# Mutating a nanobody against a DUF2288 protein

The target is a DUF2288 domain-containing protein from Pseudomonadota.

Target sequence: MNGTETPGEIYRAKINLETAQIAWKELQRFFAGGKALMVSADLDLVEVAFQISEDNAAQVQQWMVAGKLAKVTDQQAASWFEADAMVWAVVVSPWVLVQYSGRLQ

Starting nanobody, numbered sequentially along the chain: QLQLVESGGGLVQAGGSMRLSCAASGTISNYIFGWHRQAPGKQRELVARILGDATYYDDSVKGRFTISRDNTKNTVYLQMNSLKVEDTAVYYCAAEDVRDDLSDAGDYDYWGQGTQVTVSS

The two are predicted to dock like this:
């Protein structure tokens, strides 16, 4: 059964609906477990989540070498914590992907 | 646990070429590698990175430098062509273990001691 949208378009829409803005302080369990991933502001968070969910190793590696996708560092986490930063977040199990939203709580 | 030793530096005239090597004490396939450089009076800067087949270059070296690896020799290379006086620096090799899928940006676990590259006019 095929609709007018591709399966990838449907899944991206689902990821978009599951993406939420949340205070960084609420994600400390993910950070402490090493499961928080920083997504650079110049990337589309939904697209990054989609490519990770599709196990696109080549694309993920390219983002990593460019410094656009990485685990949230202790320095970044402390900076966001001190600033009461808001982030866009979406879960791609076991990860939470976060992108700085430019807002403070 | 991973030891990194840089070699291949020295004196070269502008317009020339030089190849740096970073020999690792163990298997390299699970590491992200970076070449960094530090010129006198300047901050250390990223030159190039490699993970698997993926590469990244600073804009100042694109088209002139090529990072590569040889997993059978546990060695990462930096081929430097069309060298300029401003490429003069100590060049450092750095590595981070990515066996858990992803690495911290810019938080390398291991660093070499550096090799001097001097480009004369």

All structures and binding changes here are computed predictions, not measurements.

## A105N

The first candidate replaces A105, in the binder's CDR3 loop, with asparagine. In the starting design, our initial reference, this alanine grazes target A70, K71 and T73.

Following A105N, the complex is predicted to be about equally stable. N105 brushes only target T73, and binder T55 loses its backbone hydrogen bond to target Q62. The added amide seems to find no useful partner, and the reference stands.

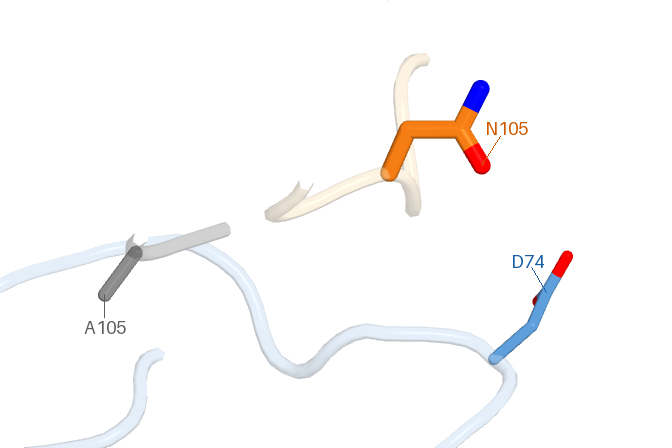
A105N near target D74, with the old binder laid onto the new pose (old side chain gray, new one orange, target residues blue). Dashes in these pictures mark polar contacts in a single prediction; some don't hold up in repeat predictions, and the text doesn't count them.

## L51V

Binder L51, in CDR2, rests against Q61 and M64 on a target helix. This candidate shortens it to valine.

The prediction is a large regression from the reference. The variant cannot be placed reliably on the target, so there are no new contacts to read. Valine is hydrophobic too, but it may be too short to reach the helix. L51 stays.

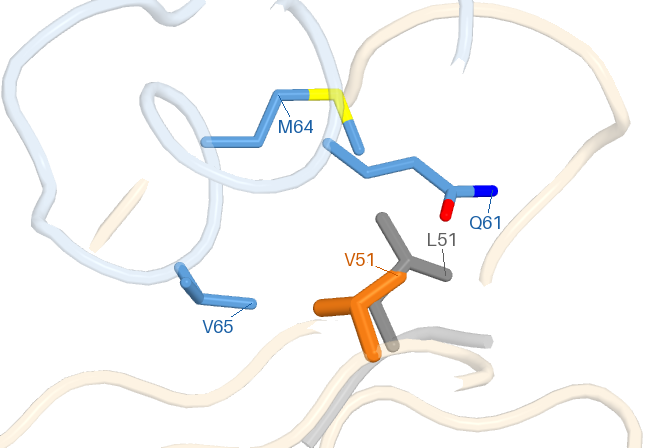
L51V with target Q61, M64 and V65.

## I50Y

Next door in CDR2, binder I50 makes only glancing contact with target V65. Here it becomes tyrosine.

In the I50Y variant, modelled binding is weaker than in the reference, and no dependable pose emerges. Since isoleucine offers so little direct contact, the cost may be indirect: a bulky ring could disturb the nanobody's own packing and shift its neighbours. The mutation is dropped.

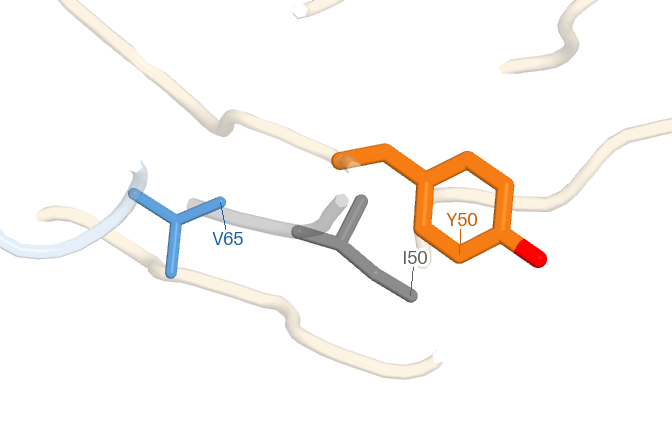
I50Y beside target V65.

## I32V

Binder I32, in CDR1, sits against target V65. Changing it to valine trims away a single carbon.

This lowers predicted affinity and leaves the bound arrangement uncertain. Hydrophobic packing depends on close approach, so even this small trim may open a gap against the helix. I32 is retained.

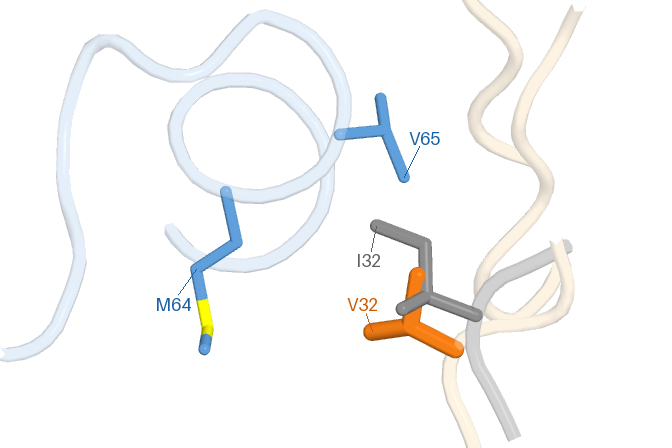
I32V with target M64 and V65.

## A105G

This candidate removes the methyl group of binder A105, the residue that skims target A70, K71 and T73.

The A105G variant is predicted to associate with the target more readily than the reference. G105 keeps the same light contacts, but binder S103 now packs against target A70, and binder D104 forms a salt bridge with target K71. Glycine permits backbone angles that alanine disfavours, which may let its neighbours settle against this target strand, though other side chains could help by other routes. A105G becomes the reference.

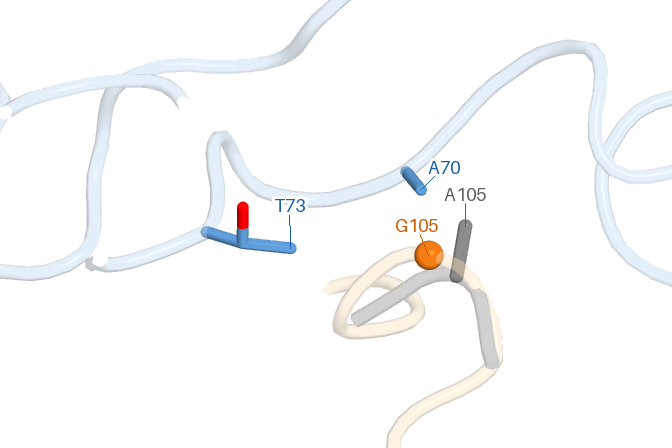
A105G with target A70 and T73.

## I32V on the A105G background

In the new reference, binder I32 leans on target M64. It is again shortened to valine.

Following I32V, the computed complex is much less stable, with no trustworthy pose. A loss on both backgrounds strengthens the inference that isoleucine's extra reach toward the helix matters. I32 stays.

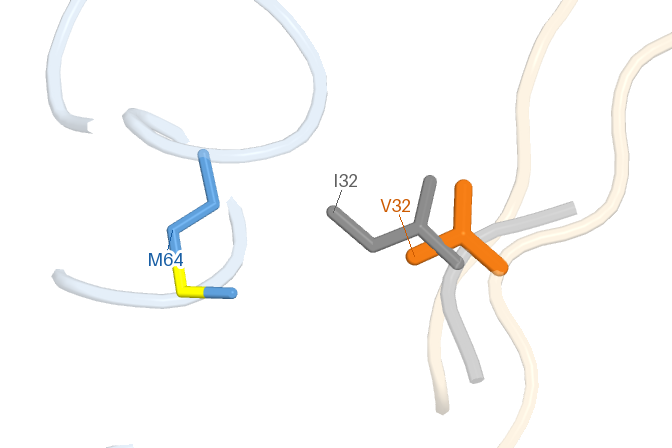
I32V beside target M64.

## G105H

Binder G105, lightly touching target A70, K71 and T73, becomes histidine.

The prediction shows essentially no change from the reference. H105 grazes target F31, G34, V72, T73 and D74. Meanwhile, binder D101 loses its packing against target K71, and binder L102 lifts away from target L37 and M64. The new contacts may offset these losses, so small size alone does not explain what suits position 105. Glycine is carried forward.

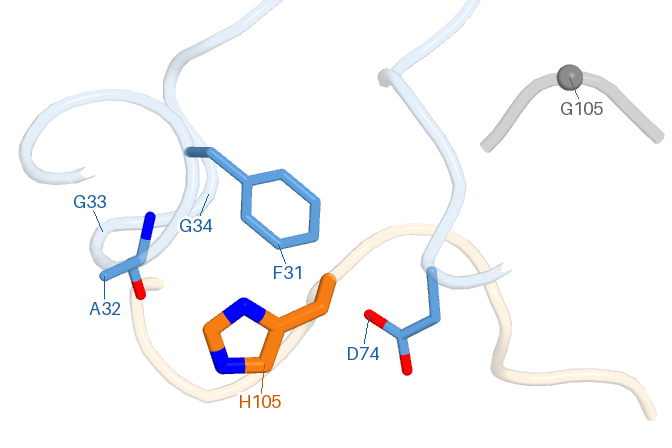
G105H with target F31, A32, G33, G34 and D74, the old binder laid onto the new pose.

## L102F

Binder L102, in CDR3, nestles against target L37, M64 and L69. This candidate substitutes phenylalanine.

In the L102F variant, predicted binding is far stronger than in the reference. F102 keeps leucine's partners and also reaches target I52, V60 and W95, although binder S103 no longer packs against target A70. The ring's partners come from both helices and strands and outline a hydrophobic pocket. Leucine probably underfills it, while the larger ring buries more nonpolar surface. L102F joins A105G in the reference.

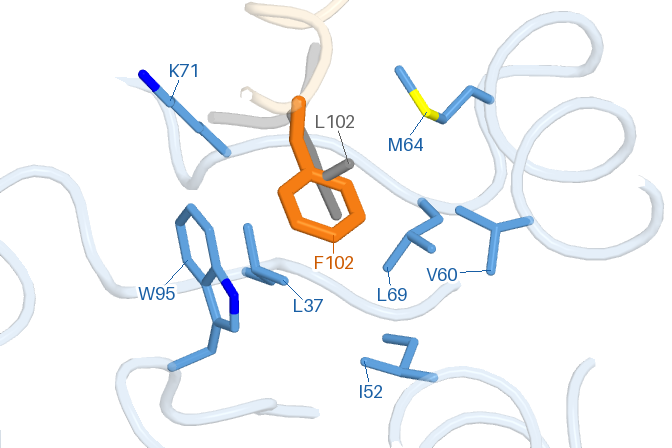
L102F among target L37, I52, V60, M64, L69, K71 and W95.

## L51F

The same substitution now goes to binder L51, which lies against target Q61 and M64.

L51F leaves predicted affinity about unchanged. F51 meets the same residues as leucine and recruits no others. Read alongside L51V, this suggests that the site needs a hydrophobic side chain of sufficient reach, beyond which extra bulk earns nothing. The reference keeps leucine.

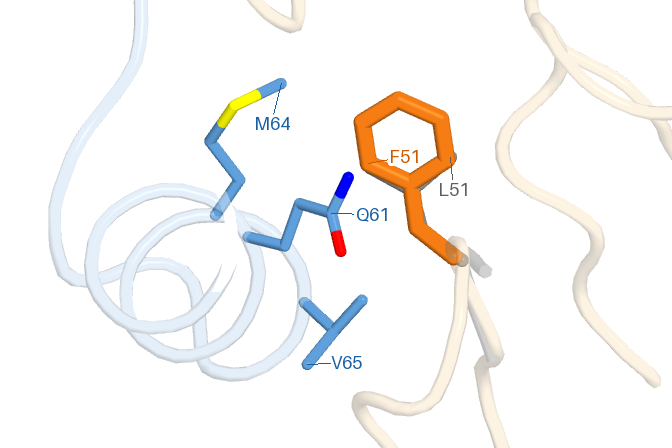
L51F with target Q61, M64 and V65.

## R49L

Binder R49, in CDR2, both packs against target V65 and donates a hydrogen bond to its backbone. Here it becomes leucine.

The R49L variant is expected to associate far less readily than the reference, and its position on the target is unresolved. Backbone carbonyls near the end of a helix are often free to accept hydrogen bonds. Leucine's side chain has neither a donor nor arginine's length, which plausibly explains the loss. R49 stays.

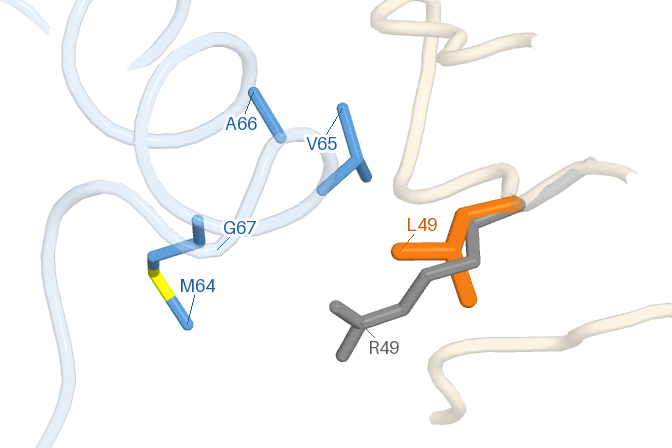
R49L laid onto the earlier design's pose, with target M64, V65, A66 and G67.

## T55V

Binder T55, in CDR2, only skims target Q62 and V65 in the reference. Valine keeps its shape but swaps the hydroxyl for a methyl group.

Following T55V, the modelled complex is about as stable as before. V55 makes the same faint contacts, while binder L51 loses its packing against target M64. The hydroxyl appears to contribute little to the interface. The mutation is not adopted.

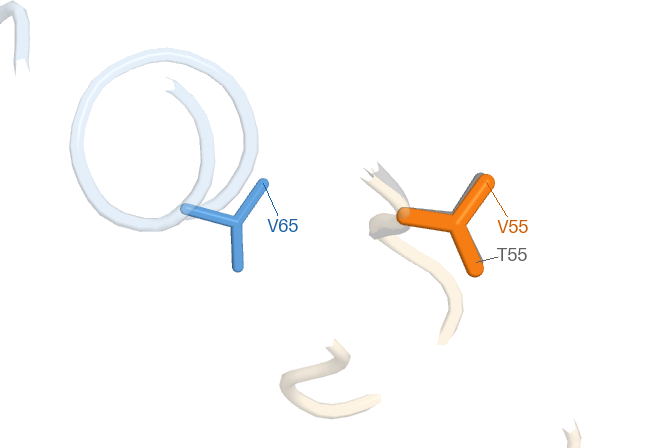
T55V beside target V65.

## D104Y

Binder D104, in CDR3, has only light contact with target K71 and T73 in the current reference. This candidate makes it tyrosine.

The computed result is a regression from the reference. Y104 merely brushes target A70 and K71, and target K71 loses both its salt bridge with binder D101 and its backbone-to-backbone hydrogen bond with binder S103. The rigid ring may push the loop out of alignment with the strand. D104Y is set aside.

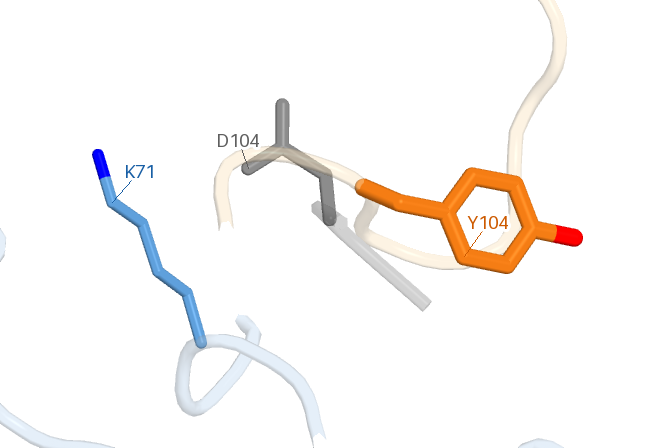
D104Y beside target K71.

## L51D

Binder L51, still resting on target Q61 and M64, becomes aspartate.

In the L51D variant, predicted binding is far weaker than in the reference, and there is no reliable pose to inspect. Aspartate is short and charged, so burying it beside methionine would probably cost hydration and return little packing. This fits the pattern of leucine and phenylalanine outperforming valine. L51 remains.

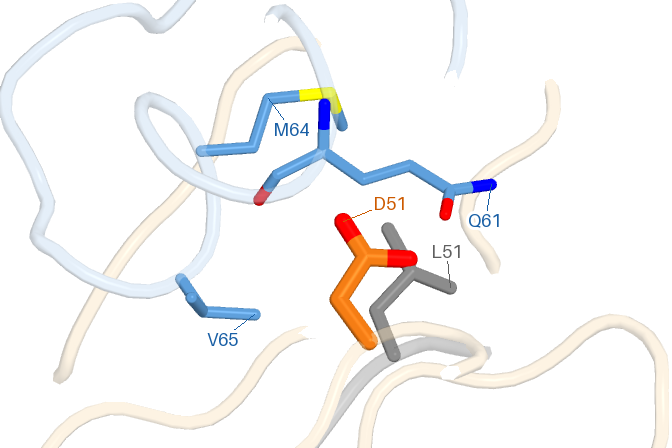
L51D laid onto the earlier design's pose, with target Q61, M64 and V65.

## T55I

This candidate places isoleucine at binder T55, on the fringe of target Q62 and V65.

T55I keeps predicted affinity roughly where it is. I55 still only grazes those residues, and binder L51 and V98 both lose their packing against target M64. As with valine, added hydrophobic surface seems to find little to cover. Threonine stays.

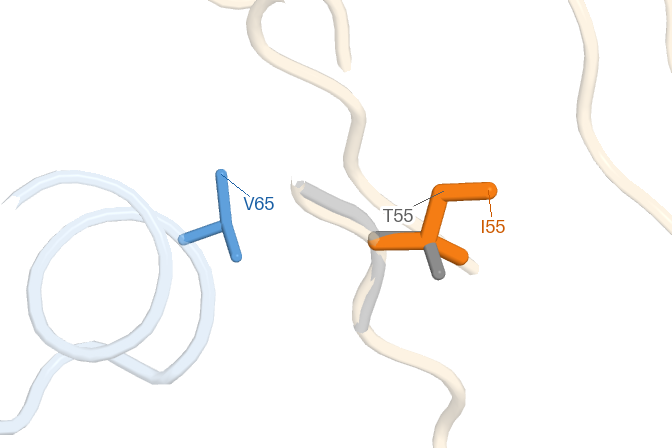
T55I beside target V65.

## D53R

Binder D53, in CDR2, just reaches target Q61. Arginine reverses its charge and lengthens it.

The D53R variant is predicted to associate about as readily as the reference. R53 lightly touches target Q61 and Q62. Indifference to so drastic a swap suggests a side chain that mostly faces solvent. The reference is unchanged.

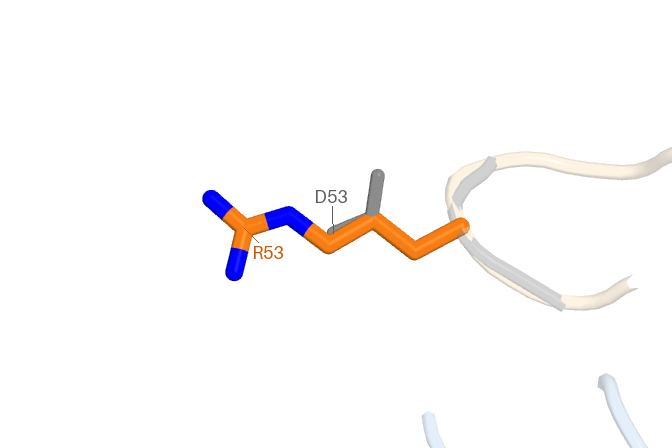
D53R, with no target residue close enough to be drawn.

## D104R

The same charge reversal is applied to binder D104, which skims target K71 and T73.

Following D104R, the complex is predicted to be more stable. R104 has the same slight contacts as aspartate. Binder S103 gains packing against target M64, while binder L51 and V98 lose theirs, and binder R49 loses its hydrogen bond to target V65. These contacts do not explain the gain, though flexible arginine may be easier for the loop to accommodate than tyrosine. D104R enters the reference.

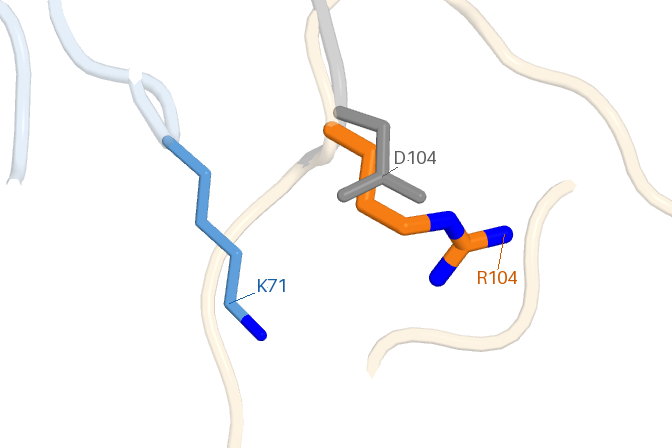
D104R beside target K71.

## S103Y

Binder S103, in CDR3, lies against target M64 and shares a backbone-to-backbone hydrogen bond with target K71. Here it becomes tyrosine.

The prediction is a large regression from the reference. Yet Y103 keeps the bond to target K71, packs against target M64 and A70, and hydrogen-bonds to the M64 backbone. Binder I32 also regains packing with target V65, binder R49 its hydrogen bond there, and binder L51 its packing with target M64. The contacts do not account for the loss. Strain or crowding is possible, and a richer set of contacts need not mean a better design. S103 stays.

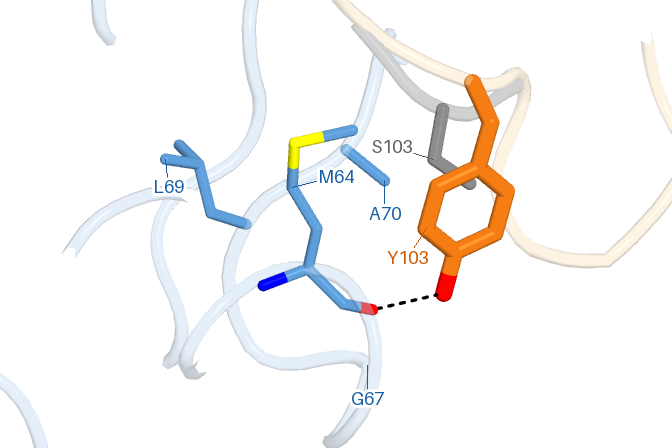
S103Y with target M64, G67, L69 and A70.

## The design with L102F, D104R and A105G

The best design in the series carries L102F, D104R and A105G. It is predicted to bind far better than the starting nanobody, and its interface is modelled with confidence.

Final sequence: QLQLVESGGGLVQAGGSMRLSCAASGTISNYIFGWHRQAPGKQRELVARILGDATYYDDSVKGRFTISRDNTKNTVYLQMNSLKVEDTAVYYCAAEDVRDDFSRGGDYDYWGQGTQVTVSS

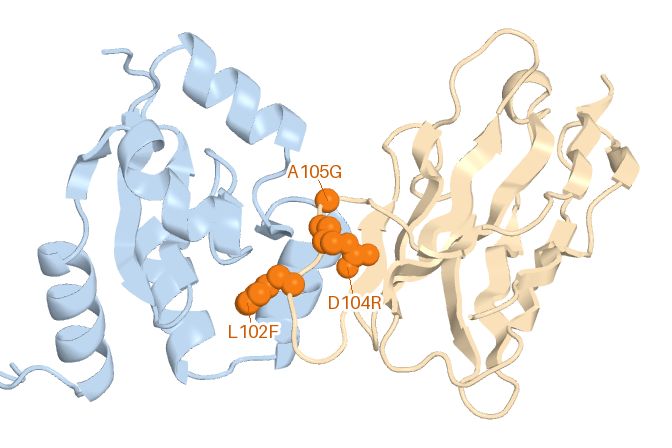
The whole final complex, with the target pale blue, the binder pale orange and the side chains that differ from the start as orange spheres.

## What this target wants from a binder

Above all, the predictions favor filling the hydrophobic pocket formed by target L37, I52, V60, M64, L69 and W95. Phenylalanine at binder position 102 does this much better than leucine. Around it, CDR3 holds target K71 through a salt bridge from D101 and a backbone hydrogen bond from S103. The favored loop keeps a small serine at 103 and has arginine at 104 and glycine at 105, where histidine does about as well.

Along the target helix from Q61 to A66, the predictions favor keeping isoleucine at binder position 32, arginine at 49, and a sizeable hydrophobic residue, leucine or phenylalanine, at 51. Binder A54 and Y56 also pack against this helix, though neither is varied here. The side chains at binder positions 53 and 55 tolerate the changes tried, and T55 bonds to target Q62 through its backbone.

The predictions disfavor shortening binder I32 or L51, putting aspartate at 51, replacing R49 with leucine, and introducing tyrosine at 50, 103 or 104. Among the aromatic substitutions, a predicted gain comes only where the target offers a pocket to receive the ring.